Mutating a minibinder against ribosomal protein uS12

The target was small ribosomal subunit protein uS12 from Methanothrix thermoacetophila: MPMGINAARKMEDDWKKLRWSDPHYCRRALGLKVKADPLGGAPRARGIVLEKVGVEAKQPNSAIRKCVRIQLIKNGRQVTAFCPGDGAIGFIDEHDEVVVERIGGRMGRSMGDIPGVRFKVVAVNNVSLEEMVSGRKEKPVR

The starting binder was an 81-residue helical miniprotein: DVYELIEIVLDLAMMGESPDTLYDMVASAIDEVQDLADLRELRRFVRSRRFRRIMSREDVRDLLIMVNNQERYLERKRRRQ

Structure prediction before any mutation:
Amino acid sequence: MPMGINAARKMEDDWKKLRWSDPHYCRRALGLKVKADPLGGAPRARGIVLEKVGVEAKQPNSAIRKCVRIQLIKNGRQVTAFCPGDGAIGFIDEHDEVVVERIGGRMGRSMGDIPGVRFKVVAVNNVSLEEMVSGRKEKPVR
Amino acid sequence: DVYELIEIVLDLAMMGESPDTLYDMVASAIDEVQDLADLRELRRFVRSRRFRRIMSREDVRDLLIMVNNQERYLERKRRRQ
């Protein structure tokens, strides 16, 4: 017979008590959980473009994917966002205000053209990126 | 601190924290890391057996792609400085 399920439960319970009784540990753990979502639970967030970044294949191909690094206005945090659509990156310049949203929600973390990028740009200077890519709207002067 | 994040992620997993929350904690750390040495430690953690026991294979692969993208970004950023 193993040492018994009760001994393992007791040890696990003691570990929980020790760690969670430490206010410094609790504050750090809760702080990291809050930081887990840069959008703070919102479906979209505004940010300022810091720089354009590219994810390029090691050899030339038509699958070059472009992203931007942005700083979120609400909390100052930096995220990388994908720029959907052919030529979309051409509508985005450094210091532009953009709106980003999470790609595909929870189950679609890797949806889009660049696996591992969690966010996408949906608007630039209050104009829909999709509309600019389609030609239905032009980029406004900031 | 990368090591503190790793310890807390594992502790929260043992306490039954949502895999979505754990994923986002690691993903946000990857996005914000500025030191290649810290990024290498995150890669090691994401590949570790301890982490693979608490995350799906798809999520592990996704996080490793994020690590690769951040590494490329930091290498380019250092070259421009």
């Amino acid at each position: 017979m193993p040492m018994g399920i009760n001994a393992a439960r007791k040890m696990e319970d003691d570990w929980k008590k020790l760690r969670w009784s430490d206010p410094h540990y609790c504050r750090r753990a809760l702080g990291l959980k809050v930081k887990a979502d840069p959008l703070g639970g919102a479906p979209r967030a505004r940010g300022i473009v810091l720089e354009k970044v590219g994810v390029e294949a090691k050899q030339p191909n038509s699958a070059i994917r472009k992203c931007v690094r942005i700083q979120l206005i609400k909390n100052g945090r930096q995220v990388t966002a994908f720029c959907p659509g052919d030529g979309a990156i051409g509508f985005i310049d450094e210091h532009d205000e953009v709106v980003v949203e999470r790609i595909g929600g929870r189950m679609g973390r890797s949806m889009g053209d660049i696996p591992g990028v969690r966010f996408k740009v949906v608007a630039v200077n209050n104009v829909s990126l999709e509309e600019m890519v389609s030609g239905r709207k032009e980029k406004p002067v900031r | 601190d990368v090591y503190e994040l790793i310890e807390i992620v594992l502790d929260l997993a043992m306490m039954g924290e949502s895999p979505d929350t754990l994923y986002d904690m690691v993903a946000s750390a990857i996005d914000e890391v500025q030191d290649l040495a810290d990024l290498r430690e995150l890669r090691r953690f994401v590949r570790s057996r301890r982490f693979r026991r608490i995350m799906s294979r798809e999520d592990v692969r996704d996080l490793l792609i994020m690590v690769n993208n951040q590494e490329r970004y930091l290498e380019r950023k250092r070259r421009r400085q």

The site was largely basic. Binder helix 1 lay against target Arg19, Trp20, Tyr25 and Leu32, helix 2 ran past target Ala36, Arg109 and Arg118, and helix 5 reached target Glu51, Arg69 and Pro115. All structures and binding effects were computed, not measured. Each trial mutated the best binder so far, called the template.

1. With D31E, the complex was predicted to be more stable. Glu31 kept the salt bridge to target Arg118 and the backbone hydrogen bond to target Arg69, and added a hydrogen bond to the backbone of target Thr80. The extra methylene plausibly supplied the reach. This became the template.

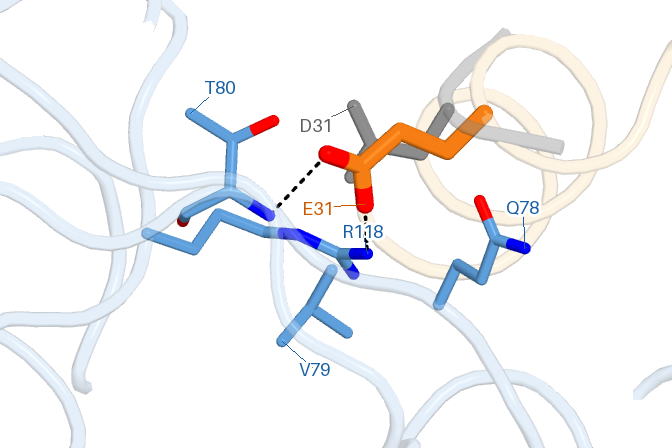
D31E near target Gln78, Val79, Thr80 and Arg118, with the old side chain gray, the new one orange and target residues blue. In every panel, a dashed line is a polar contact in that particular model; a bond that most other predictions lack is treated as absent in the text.

2. For E17Y+Y23M+E31M+Y73I, predicted binding deteriorated sharply. The variant could not be placed reliably, so its contacts were unknown. Removing the carboxylates that had paired with target Lys33 and Arg118, along with two interface tyrosines, may have cost too many anchors at once.

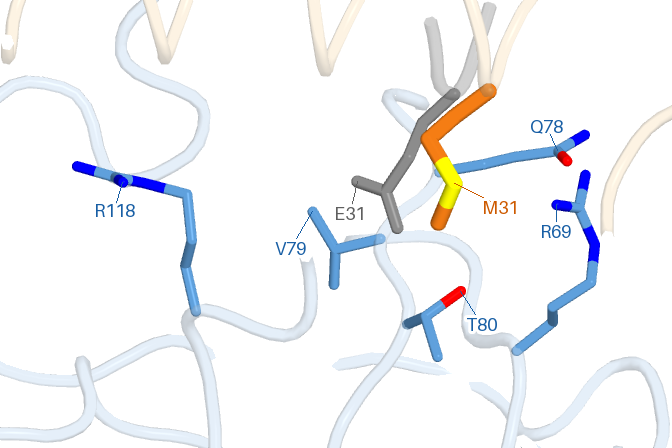
E31M with target Arg69, Gln78, Val79, Thr80 and Arg118.

3. The computed affinity of D24Y+E32S+I65H+R76N showed no real departure from the template. Tyr24 exchanged salt bridges to target Arg102 and Arg118 for a hydrogen bond to the target's Met107 backbone. Ser32 and Asn76 also gave up salt bridges, while His65 stayed against target Pro115. Apparently, not every ion pair was essential.

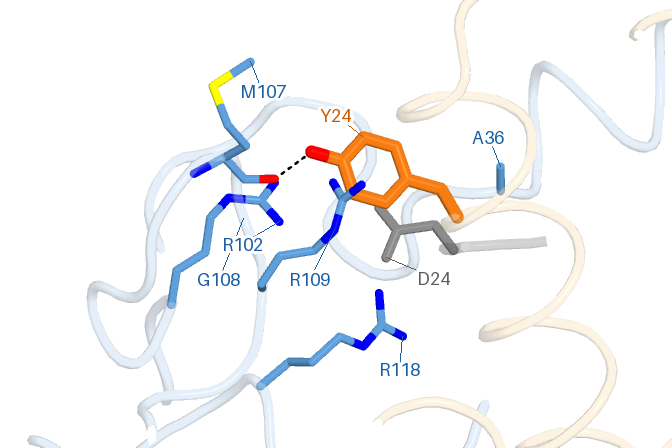
D24Y with target Ala36, Arg102, Met107 and Arg118.

4. Against the target, D24N was predicted to perform on par with the template. The neutral amide hydrogen-bonded to target Arg118 and the Met107 backbone, which may have offset the two lost salt bridges. The template stood.

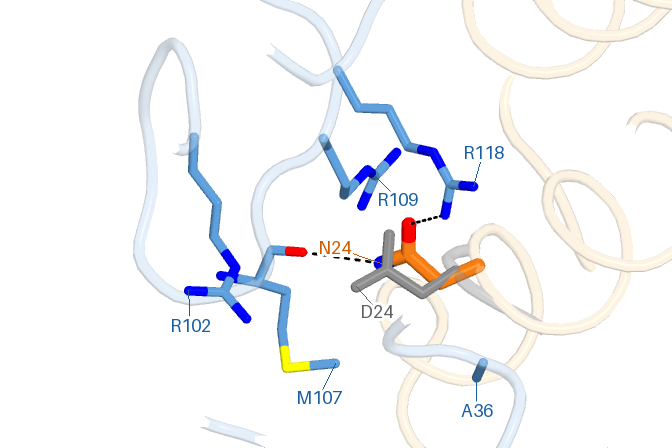
D24N with target Ala36, Arg102, Met107 and Arg118.

5. With D11E+D20N, the modelled complex was less stable. Glu11 kept its bonds to target Arg19 and Tyr25 and added one to Trp20, while Asn20 reduced a salt bridge with target Arg109 to a hydrogen bond. Either the added length or the lost charge could have been responsible.

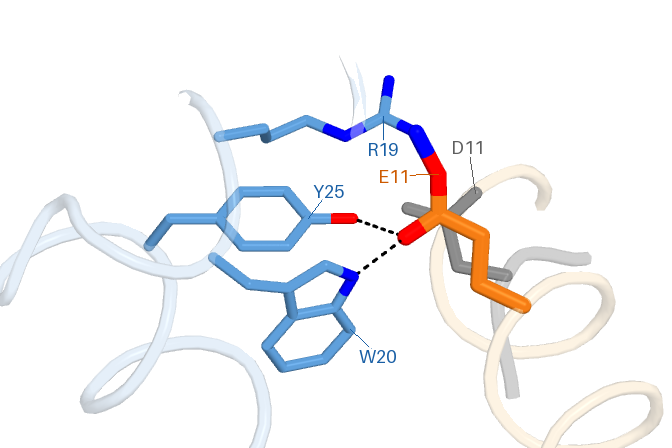
D11E with target Arg19, Trp20 and Tyr25.

6. For M66H, predicted binding persisted essentially unchanged. Histidine rested on target Gly116 as methionine had, suggesting that this contact did not depend on a strongly hydrophobic side chain.

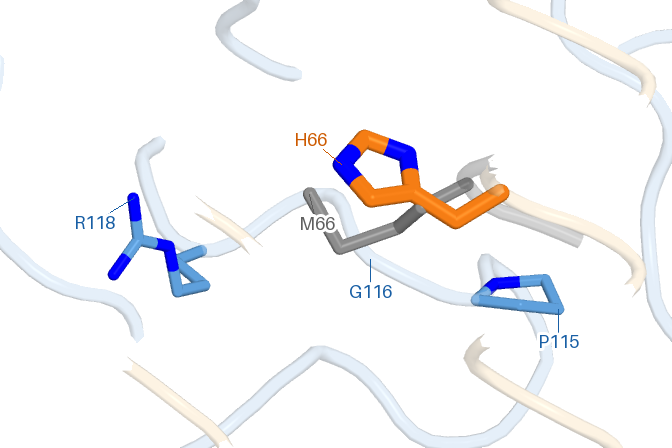
M66H with target Pro115, Gly116 and Arg118.

7. The computed affinity of E32D improved on the template. Glu32 had paired with target Lys35 and Arg77, whereas Asp32 engaged only Arg77. A shorter side chain may have lost less freedom on binding, though the contacts alone did not explain the gain. The mutation was kept.

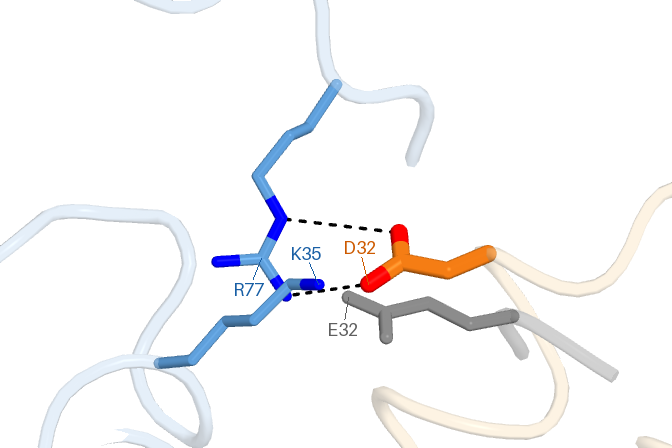
E32D with target Lys35 and Arg77.

8. D11E+M15E+S28T+D62K was predicted to perform worse than the template. Binder positions 11 and 15 stopped packing against target Trp20, although Glu11 hydrogen-bonded to it, and Thr28 reproduced the serine's contacts. Lys62 swapped a salt bridge with target Lys58 for one with Asp113, but sat near target Arg109. Repulsion and poorer packing were both plausible costs.

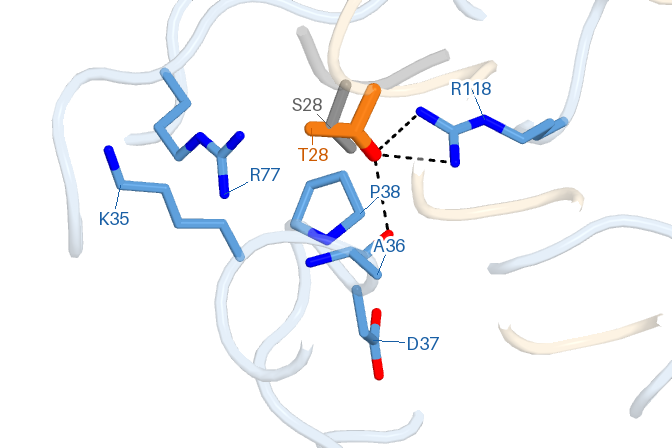
S28T with target Lys35, Ala36, Arg77 and Arg118.

9. With E7G+M15E+D24N+R50E, the complex was predicted to be slightly more stable. Gly7 surrendered a salt bridge to target Arg19, Glu15 lay against target Trp20, and Asn24 again bonded to target Met107 and Arg118. Glu50 had no lasting partner, though its charge may have suited the basic target. No single mutation could be credited, and all four were carried forward.

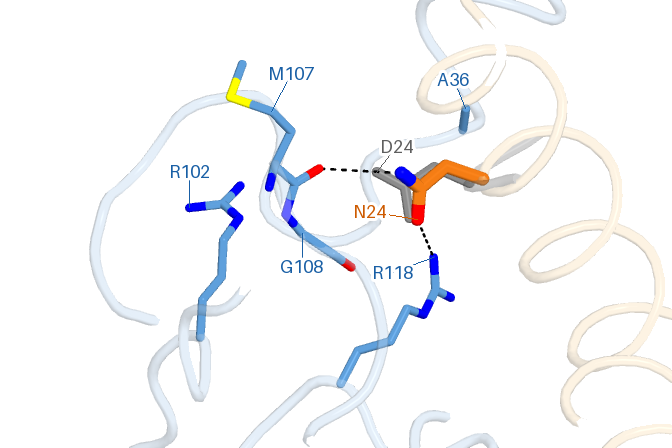
D24N with target Ala36, Arg102, Met107, Gly108 and Arg118.

10. For D11E alone, predicted binding deteriorated. Glutamate retained the aspartate's contacts with target Arg19, Trp20 and Tyr25, but binder Ile8 came away from target Leu32. Since the charge was unchanged, the longer side chain probably fitted this spot less well, which may also have contributed in trials 5 and 8.

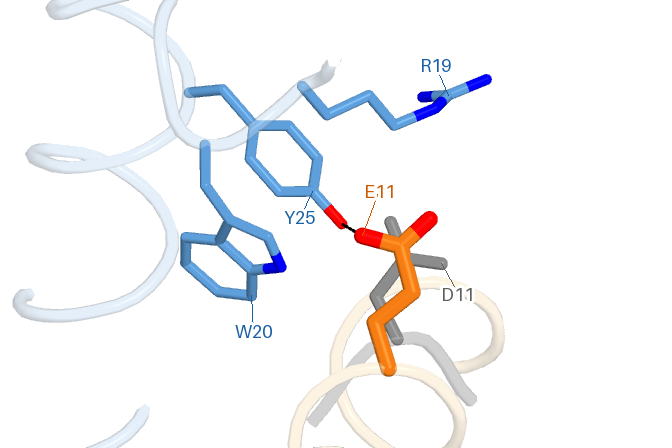
D11E beside target Arg19, Trp20 and Tyr25.

11. The computed affinity of A27Y declined from that of the template. Tyrosine kept the alanine's contact with target Arg118 and bonded to the Gly116 backbone, but binder Asp62, Ile65 and Met66 lost contacts with target Ser110, Pro115 and Gly116, respectively. The ring seemed to make room at the expense of helix 5.

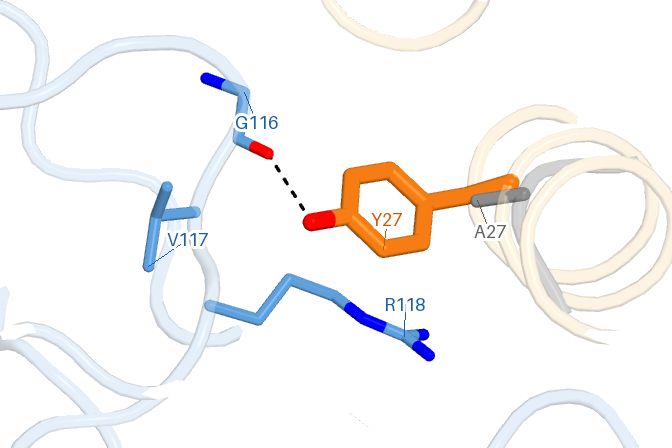
A27Y with target Gly116, Val117 and Arg118.

12. G7W+R80K was predicted to perform on par with the template. Where glycine had only grazed target Tyr25, Trp7 leaned on target Arg19, and Lys80 turned a glancing contact with target Glu51 into a salt bridge. Binder Glu15 lost its packing against target Trp20, perhaps offsetting these gains.

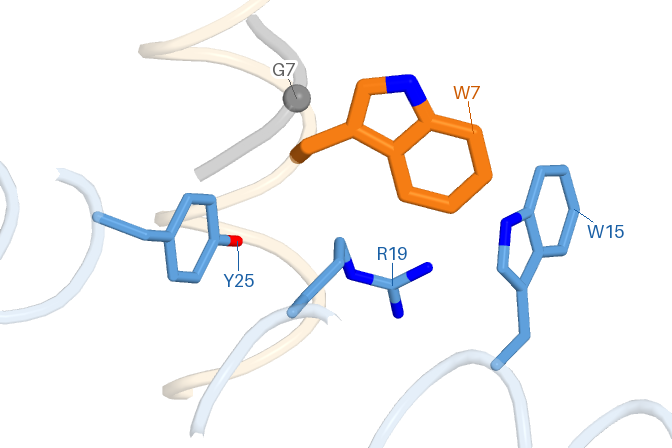
G7W with target Trp15, Arg19 and Tyr25.

13. With D11E+T21E+A27M+S28D, the modelled complex was far less stable. Glu11 lost the salt bridge to target Arg19. Asp28 paired with target Lys35 and Arg77, abandoning the serine's hydrogen bonds to target Ala36 and Arg118. Glu21 still touched target Lys33, and Met27 extended to target Arg109. The new ion pairs apparently could not replace the original polar network.

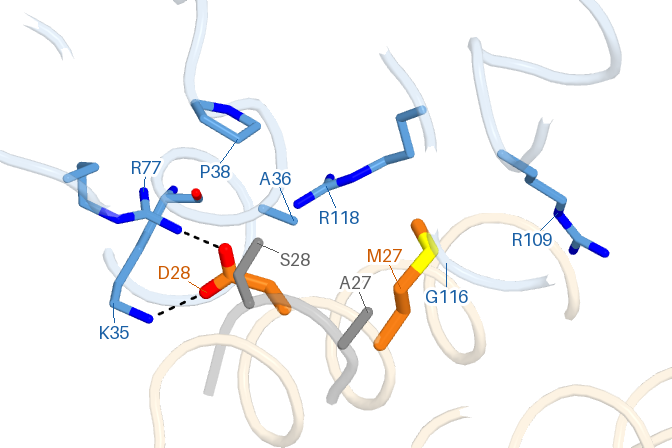
S28D and A27M with target Lys35, Ala36, Arg77, Arg109 and Arg118.

14. For Q70S, predicted binding stayed about the same. Serine scarcely reached target Arg69, so the glutamine's hydrogen bond to it had probably contributed little.

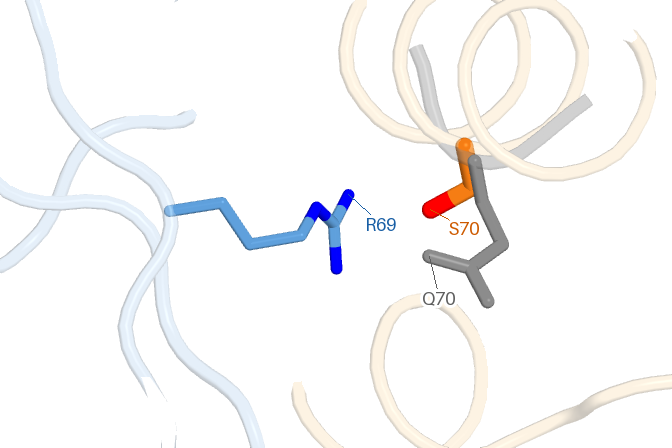
Q70S with target Arg69.

15. The computed affinity of Y23Q+D62T improved slightly on the template. Gln23 hydrogen-bonded to target Arg109, where tyrosine had only packed, and touched target Met111. Thr62 gave up polar bonds to target Lys58 and Ser110 but nestled against Lys58 and Pro115. Binder Asp20 and Asn24 now bonded to target Ser110, a rearrangement that may explain the gain. Both mutations were kept.

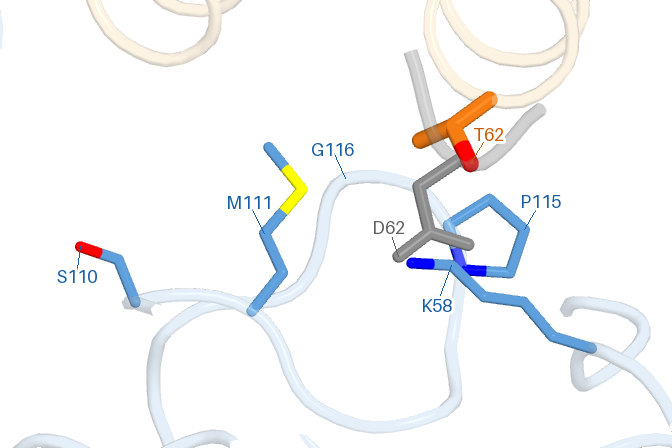
D62T with target Lys58, Ser110, Met111 and Pro115.

16. G7E+D11E+N24D+D32E was predicted to perform far worse than the template. Binder positions 7, 24 and 32 regained salt bridges to target Arg19, Arg118 and Lys35, respectively. However, Glu11 lost target Trp20 and Tyr25, and binder Asp20 lost its salt bridge to target Arg109 and its bonds to Ser110. Placement of the acids seemed to matter more than their number.

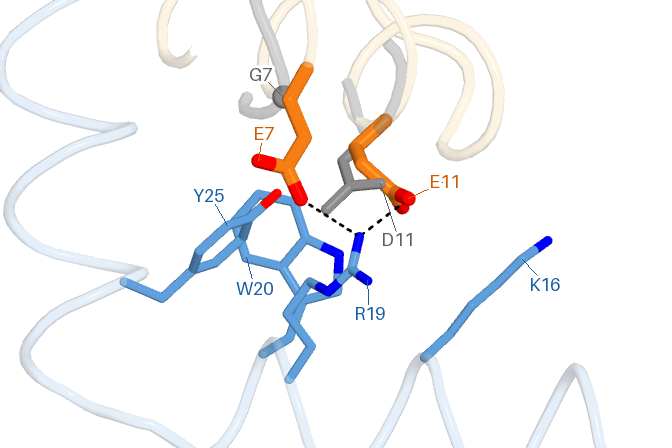
D11E and G7E with target Lys16, Arg19, Trp20 and Tyr25.

The best design came from trial 15, carried E7G+M15E+Y23Q+D24N+D31E+E32D+R50E+D62T, and was predicted to bind far better than the start: DVYELIGIVLDLAMEGESPDTLQNMVASAIEDVQDLADLRELRRFVRSREFRRIMSREDVRTLLIMVNNQERYLERKRRRQ

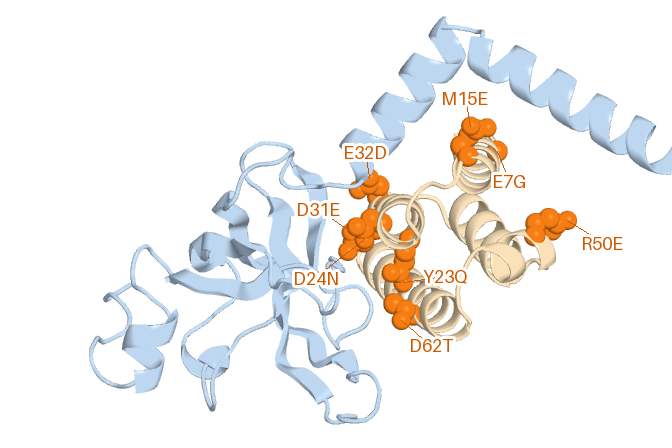
The final complex, with the target pale blue, the binder pale orange and side chains that differ from the start as orange spheres.

For this target, the predictions favored a hydrophobic patch flanked by acids of well-matched length. Binder Ile8, Leu12 and Met25, which were never varied, covered the target surface formed by Trp20, Tyr25, Leu32, Lys33 and Ala36. Single mutations supported Asp11 against target Arg19 and Tyr25, Glu31 against target Arg118, and Asp32 against target Arg77. With less certainty, since they changed only in combination, the predictions favored binder Asp20, Gln23 and Asn24 around target Arg109 and Ser110 as a group, along with a small hydroxyl side chain at 28 and threonine at 62; D24N by itself was neutral. Binder positions 7, 66 and 70 tolerated the substitutions tried.

The predictions disfavored glutamate at binder position 11 and a bulky ring at 27, as well as combinations that put lysine at 62, put aspartate at 28, or stripped several acidic and aromatic contacts together. Even on this basic surface, extra salt bridges were no guarantee of better predicted binding.